# Mutating a minibinder against an archaeal association-domain protein

The starting design is a helical minibinder of 94 residues, and the modelling cannot say with confidence how it sits on its target. That target is an archaeal protein containing a calcium/calmodulin-dependent protein kinase II association domain, and the sequence here may be just one domain of it. None of these binders has been made or assayed, so every structure and outcome is a prediction.

Target sequence: MLETWVEKIKTNDPKQVASLYHADGLLLGTFSDIERKGYDLILEYFENLLKAKVDVEIVTQHKHETESLIANSGLYNFIVDGKTVNARFSFVFIKTDGDWKILSHHSSVLPESH

Starting design: GLSEKEREKFKKELLFLLEMGYFYFKKEELAKVRKFSNGVDRGEKVDYKSFIKLIKSIRDSLEEDVKKDGNPESSLNTVYRSSKTVIELAKKAQ

Co-folded model of the target and the binder:
Amino acid sequence: MLETWVEKIKTNDPKQVASLYHADGLLLGTFSDIERKGYDLILEYFENLLKAKVDVEIVTQHKHETESLIANSGLYNFIVDGKTVNARFSFVFIKTDGDWKILSHHSSVLPESH
Amino acid sequence: GLSEKEREKFKKELLFLLEMGYFYFKKEELAKVRKFSNGVDRGEKVDYKSFIKLIKSIRDSLEEDVKKDGNPESSLNTVYRSSKTVIELAKKAQ
């Protein structure tokens, strides 16, 4: 599921990324000052972000999985128009009607270090 | 003043600048834009004159890079155009 999200980000197509989120999904995006609950707000976030060329590198991941839920947290880097942002993630995926969807996604910048 | 449609556009453009400002603005500039945007969202009195001066300075700082980029569809160019739109709407709102 995380790998699918990374693949969809690389397509640079906001609809492909936003479609991975559950209808009741909540995105607390790295670059957004607002909570983005539901498709319209999540789509808007990615419409803005993907005006840039964006790639994501997974640095670490720590997954816990049940039959219907995956929690995956770790470190990833955004590469946005060649600029690297070191960040942290927590995803919750739920299985609904045979499909995995992102129910919760929190992303934040690493605390500054010089 | 702004019409309802213009006010909605102003808020959307401010949000866009906040989200992309992480890549293109100095940290202190981004903090000032955030404070202004929060004030607008909360219905607080905001300093339009200082904000307009700030965004003009940011716009001007991007201009050389925009010329070098040469791609009107790039995120840099979009941020540059958004800064101009925000200036226009802020002037009308003050």

Every mutation is in the binder. Each mutant is built from, and compared with, the working design, meaning the best-ranked sequence up to that point.

1. The first mutant changes leucine 15 to arginine in helix 1. With the starting pose uncertain, the leucine has no contacts to describe. The mutant ranks better and becomes the working design. Arg15 lies against the target's Ile34, although its positive charge comes close to that of target Arg36. Its hydrocarbon stem may supply useful packing, but the contacts do not explain why it outdoes leucine.

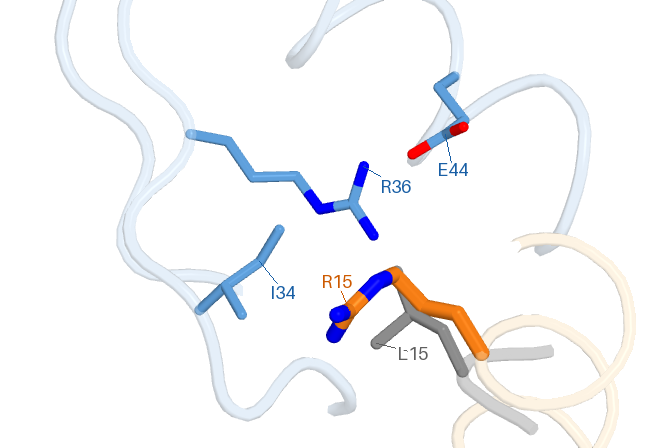
Leucine 15 to arginine, with the old side chain gray, the new one orange, and target Ile34, Arg36 and Glu44 blue. Only one of the repeated predictions is pictured each time, with dashes for its possible hydrogen bonds; the discussion ignores those that don't recur across predictions.

2. Next comes glutamate 19 to arginine, a turn further along helix 1. The glutamate hydrogen-bonds to target Ser32 and Asn48 and forms a salt bridge with Arg36. Predicted affinity is far lower, and Glu19 stays. The mutant has no reliable pose, probably because an attraction to target Arg36 has become a repulsion.

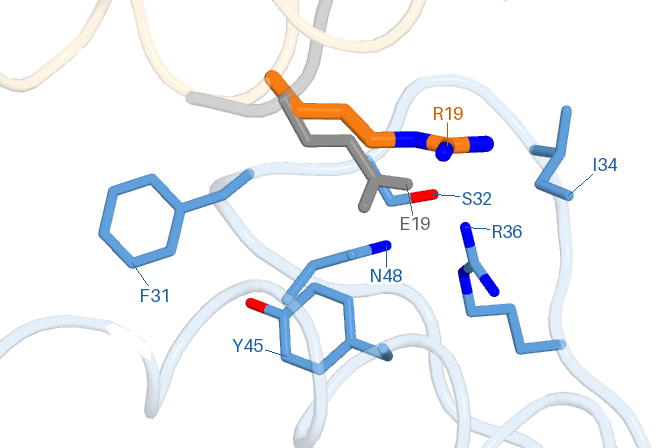
Glutamate 19 to arginine, with target Ser32, Arg36 and Asn48.

3. Phenylalanine 23 to leucine replaces a helix 1 ring that packs against target Phe31, Leu49 and Val80, at a residue that also has a backbone hydrogen bond to Lys83. The mutant ranks worse and is dropped. Its placement is uncertain. Leucine is hydrophobic too, but may be too small to span this nonpolar patch.

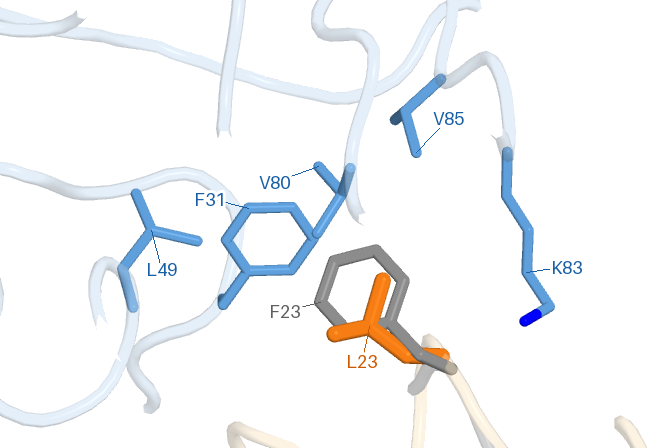
Phenylalanine 23 to leucine, with target Phe31, Leu49, Val80 and Lys83.

4. In helix 4, threonine 78 to histidine alters a residue resting against target Lys51. Predicted affinity is higher, so His78 joins Arg15 in the working design. The histidine touches the same lysine. Its flat ring may offer a broader surface to that long side chain, though no new partner accounts for the gain.

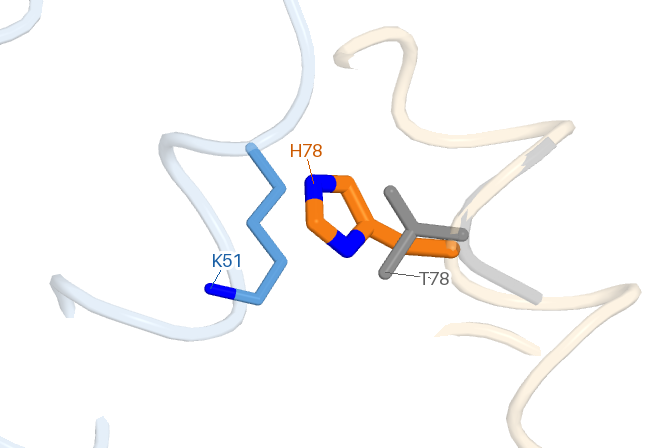
Threonine 78 to histidine, beside target Lys51.

5. Tyrosine 22 to leucine exchanges a helix 1 aromatic that contacts target Phe31, Val85, Val109 and His114. This mutant ranks far worse, and the tyrosine is kept. No dependable pose emerges. The ring's reach probably lets it join loop and strand residues that the shorter leucine cannot touch together.

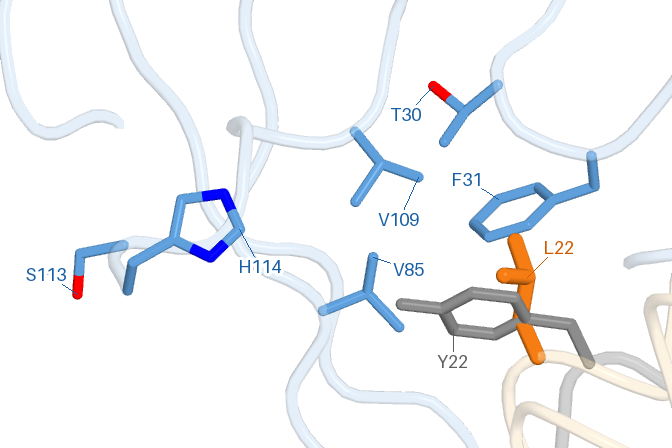
Tyrosine 22 to leucine, with target Phe31, Val85, Val109 and His114.

6. The mutation here is glutamate 19 to lysine. In the working design, Glu19 lies against target Phe31 and Ser32 while making its polar bonds to Ser32, Asn48 and Arg36. Predicted affinity is much lower, and the change is discarded. The binder cannot be placed confidently. Like arginine, lysine brings a positive charge and cannot accept hydrogen bonds, which likely makes it a poor partner here.

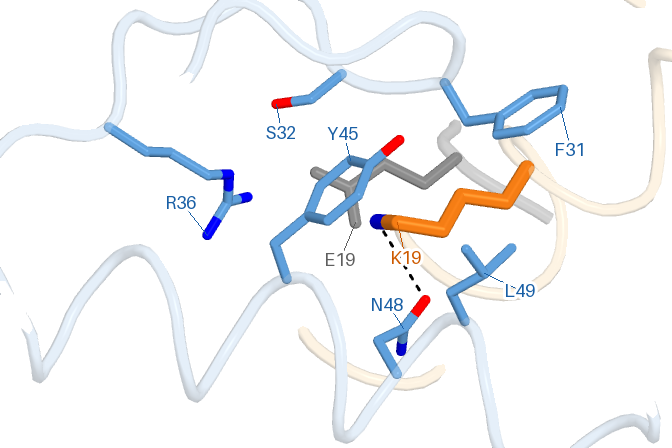
Glutamate 19 to lysine, with target Phe31, Ser32, Arg36 and Asn48.

7. Glutamate 19 to arginine is now tried with His78 present, again replacing the partner of target Phe31, Ser32, Arg36 and Asn48. It ranks far worse, leaving the working design unchanged. The pose is once more unresolved, suggesting that the gain in helix 4 cannot offset a charge reversal in helix 1.

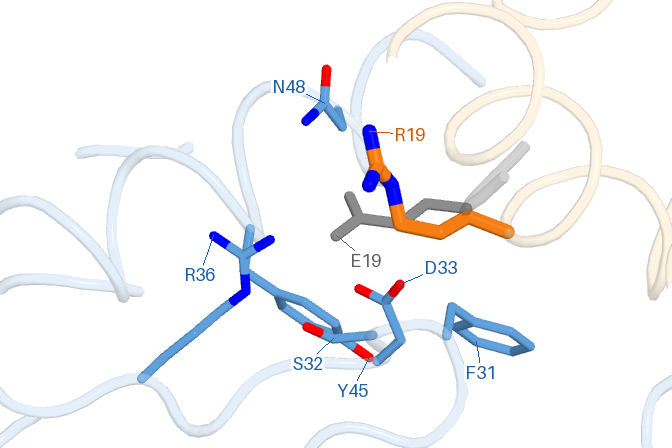
Glutamate 19 to arginine, with target Phe31, Ser32, Arg36 and Asn48.

8. This mutant combines phenylalanine 16 to alanine with tyrosine 22 to leucine, both in helix 1. Phe16 leans on target Asn48 and Lys51, while Tyr22 meets target Phe31, Val85, Val109 and His114. Predicted affinity is far lower, and neither mutation is kept. There is no trustworthy pose. Lost aromatic packing is a plausible cause, but Leu22 alone already causes a large drop, so the cost of Ala16 is unknown.

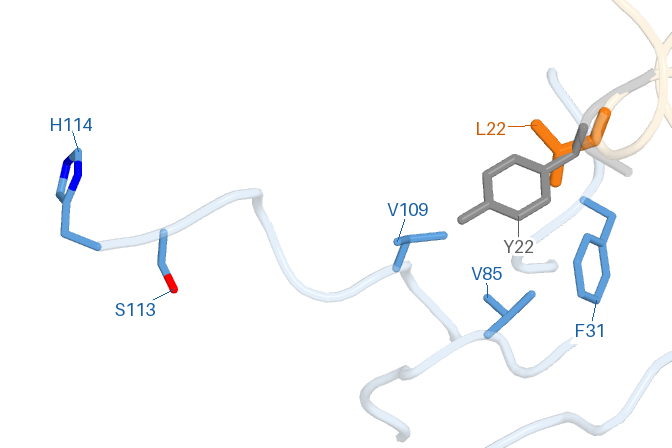
Tyrosine 22 to leucine, with target Phe31, Val85, Val109 and His114.

9. Glutamate 19 to tryptophan puts a large neutral ring where the acid bonds to target Ser32, Arg36 and Asn48. The mutant ranks far worse and is set aside. It too lacks a settled pose. Avoiding positive charge is apparently not enough: tryptophan gives up the salt bridge and may also crowd the site.

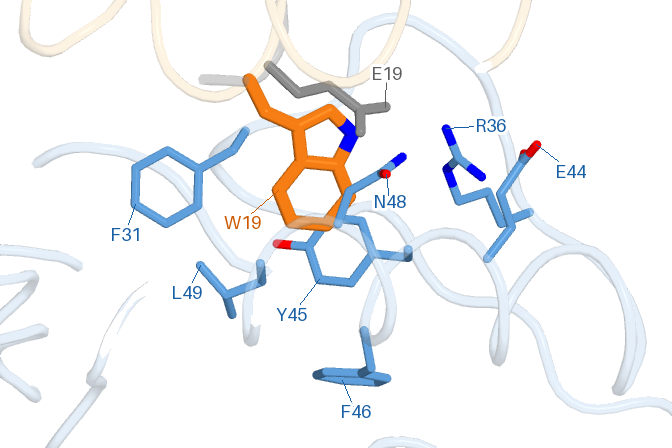
Glutamate 19 to tryptophan, with target Phe31, Arg36, Tyr45 and Asn48.

10. Arginine 15 to lysine keeps the charge of a residue that touches target Ile34 and lies near Arg36. Predicted affinity is much lower, so Arg15 remains. The model finds no convincing placement, and the contacts do not explain so large an effect. Since both side chains are positive, net charge alone cannot be the reason.

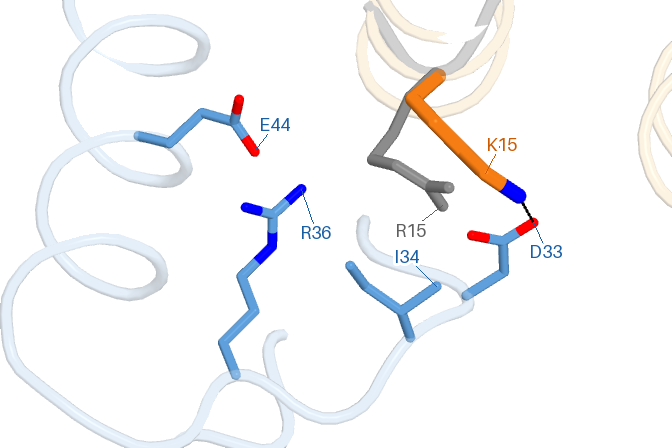
Arginine 15 to lysine, with target Ile34 and Arg36.

11. Arginine 15 to valine puts a short, branched side chain at the same spot by target Ile34 and Arg36. The mutant ranks better, and the working design now carries Val15 and His78. Valine still packs against target Ile34. The likely benefit is that it keeps this nonpolar contact without holding a like charge near Arg36.

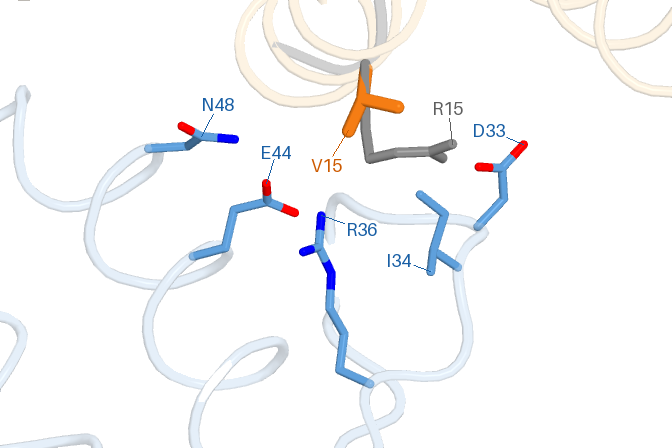
Arginine 15 to valine, with target Ile34 and Arg36.

12. Leucine 18 to glycine in helix 1 comes with asparagine 38 to arginine in helix 2. Leu18 only grazes target Phe31, and Asn38 has no consistent target partner. Predicted affinity is far higher, and both mutations enter the working design. Gly18 still just brushes Phe31, while Arg38 forms a salt bridge with target Asp33. The binder's Arg34 trades its own bridge to Asp33 for a hydrogen bond to the target's Phe31 backbone, and binder Met20 gains packing against target Asn48 and Leu49. Hydrogen bonds are lost from binder Tyr24 to target Asp81 and between the backbones of binder Ser75 and target Lys51. The new charge pair and the shifted fit may both help, but neither mutation can be credited alone.

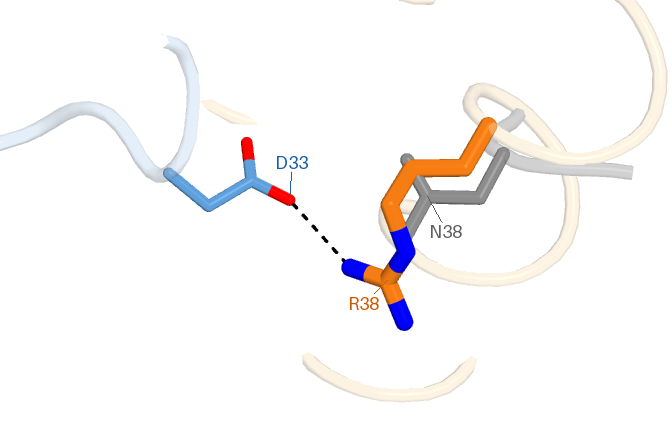
Asparagine 38 to arginine beside target Asp33, with the old binder laid onto the new pose.

13. Glutamate 19 to leucine is paired with phenylalanine 23 to leucine. Glu19 has its bonds to target Ser32, Arg36 and Asn48, and Phe23 now touches target Phe31, Val80, Lys83 and Val85. The pair ranks far worse and is dropped. Leu19 packs against target Phe31, Tyr45, Asn48 and Leu49 without polar bonds, and Leu23 reaches only Val80. Binder Val15 shifts from target Ile34 to Glu44, and binder Met20 leaves Asn48. The added packing seems a poor exchange for the acid and the ring together.

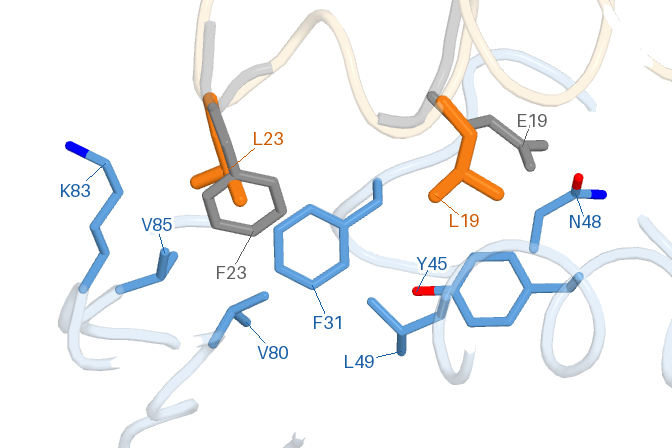
Glutamate 19 to leucine and phenylalanine 23 to leucine, with target Phe31, Tyr45, Asn48 and Val80.

14. Tyrosine 22 to leucine is tried on the current working design, where the ring contacts target Phe31 and Val109. Predicted affinity is lower, and Tyr22 stays. This time a pose holds: Leu22 keeps Phe31 but misses Val109, and binder Met20 loses target Asn48 and Leu49. Shorter reach again looks costly, though the rest of this interface may cushion the loss.

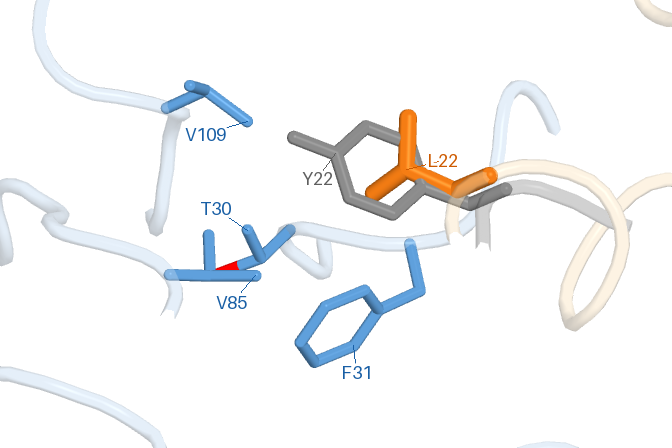
Tyrosine 22 to leucine, with target Phe31, Val85 and Val109.

15. Lysine 12 to glycine changes a helix 1 residue that forms a salt bridge with target Glu44. The ranking is essentially unchanged, and the working design keeps Lys12. Glycine makes no lasting target contact, so the bridge appears to add little, as is common when water competes for a charge pair.

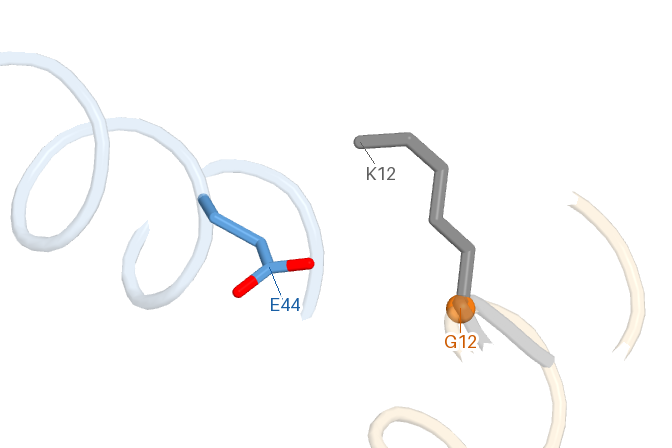
Lysine 12 to glycine, beside target Glu44.

16. Valine 15 to tyrosine and phenylalanine 16 to tyrosine are made together. The valine touches target Ile34, and the phenylalanine touches target Asn48 and Lys51. The mutant ranks worse and is not carried forward. Both tyrosines keep those partners, while binder Glu19 gains target Tyr45 and binder Met20 loses Asn48. Extra bulk may nudge helix 1, but the contacts give no clear cause and single out neither mutation.

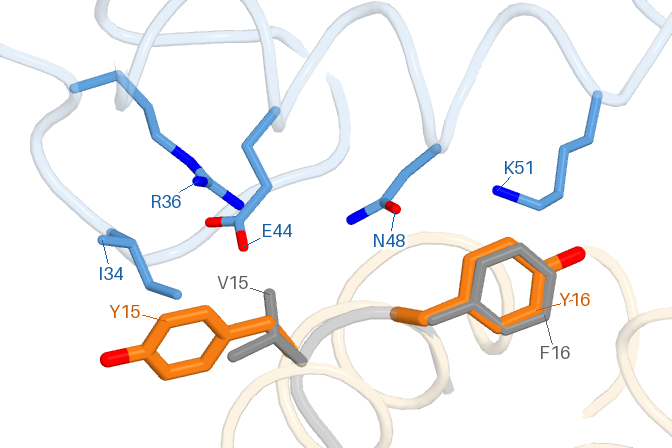
Valine 15 to tyrosine and phenylalanine 16 to tyrosine, with target Ile34, Asn48 and Lys51.

17. In helix 2, arginine 34 to leucine replaces a residue that hydrogen-bonds to the backbone of target Phe31 and lies against Asp33. Predicted affinity is lower, so the arginine is retained. Leu34 scarcely reaches Asp33, and binder Met20 comes away from target Asn48 and Leu49. A leucine side chain cannot donate the hydrogen bond, which probably helps seat the binder on this loop.

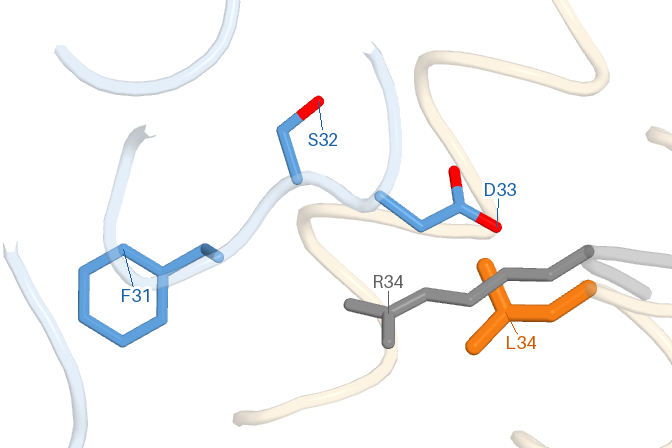
Arginine 34 to leucine, with target Phe31, Ser32 and Asp33.

18. Glutamate 19 to lysine is combined with arginine 34 to alanine. The glutamate bonds to target Ser32, Arg36 and Asn48, and the arginine engages target Phe31 and Asp33. The result ranks far worse and is discarded. No pose can be assigned with confidence. The charge reversal at position 19 could account for this by itself, leaving the alanine's share unclear.

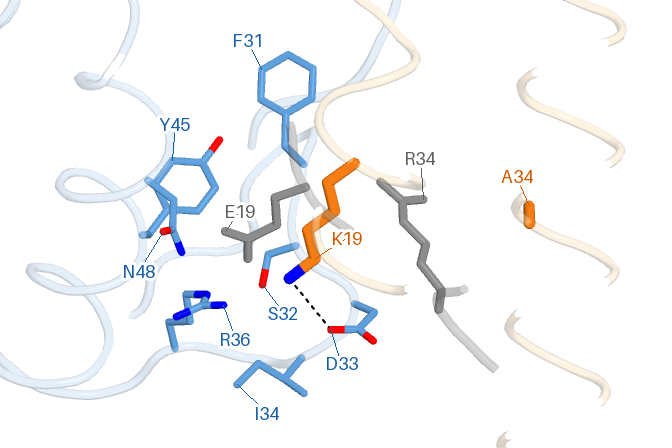
Glutamate 19 to lysine and arginine 34 to alanine, with target Phe31, Asp33, Arg36 and Asn48.

19. Phenylalanine 16 to threonine accompanies serine 75 to tryptophan in helix 4. Phe16 rests on target Asn48 and Lys51, while Ser75 touches target Ala52 and hydrogen-bonds to Asp81 through both backbone and side chain. Predicted affinity is lower, and neither is adopted. Thr16 hydrogen-bonds to target Asn48. Trp75 packs against target Phe31, Leu49, Ala52 and Val80 and bonds to the Leu49 backbone, but keeps only its backbone bond to Asp81. The binder's Tyr24 and Leu76 gain bonds to Asp81, its Met20 moves from target Leu49 to Lys51, and its Phe23 loses target Phe31. The tryptophan may compete for a patch already occupied, though losing the Phe16 ring could equally be responsible.

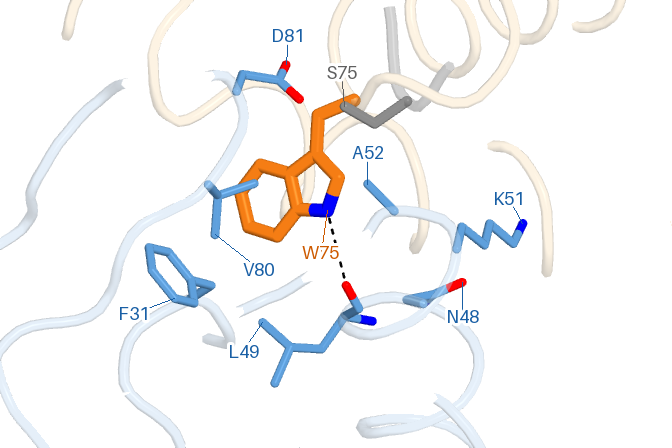
Serine 75 to tryptophan, with target Phe31, Leu49, Ala52, Val80 and Asp81.

The best design overall is mutant 12, which carries Val15, Gly18, Arg38 and His78. It ranks far better than the start and has a confidently predicted interface.

Final design: GLSEKEREKFKKELVFLGEMGYFYFKKEELAKVRKFSRGVDRGEKVDYKSFIKLIKSIRDSLEEDVKKDGNPESSLNHVYRSSKTVIELAKKAQ

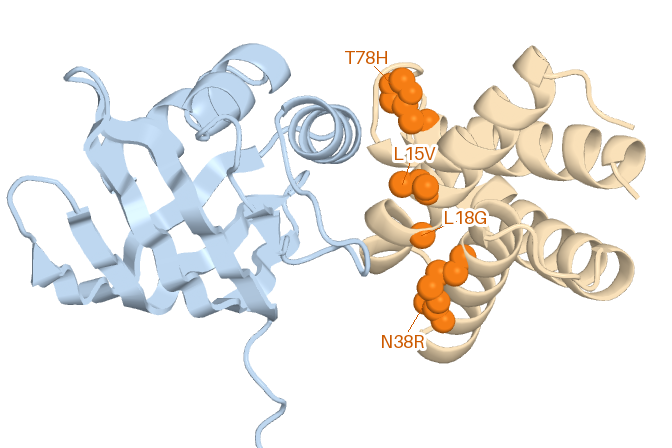
The final complex, with the target pale blue, the binder pale orange, and side chains that differ from the start as orange spheres.

The predictions favor a binder whose helix 1 sets an acid among nonpolar side chains. Glutamate at position 19 is the clearest preference, pairing with target Arg36 and hydrogen-bonding to Ser32 and Asn48. Aromatic rings at positions 22 and 23 cover target Phe31 and nearby valines, and a compact, uncharged valine at 15 suits target Ile34. The binder's Phe16 and Met20 pack against the target helix around Asn48, although neither is tested alone.

From helix 2, the predictions favor arginine at 34 against the target's Phe31 backbone, and arginine at 38 against its Asp33, the latter assessed only together with Gly18. In helix 4, histidine at 78 is preferred to threonine beside target Lys51, while Ser75 supplies hydrogen bonds to target Asp81. The salt bridge from binder Lys12 appears dispensable.

The predictions disfavor positive or bulky residues at 19, leucine at 22, 23 or 34, and lysine at 15. Large rings at 15 or 75 also warrant caution, though that evidence comes only from double mutants.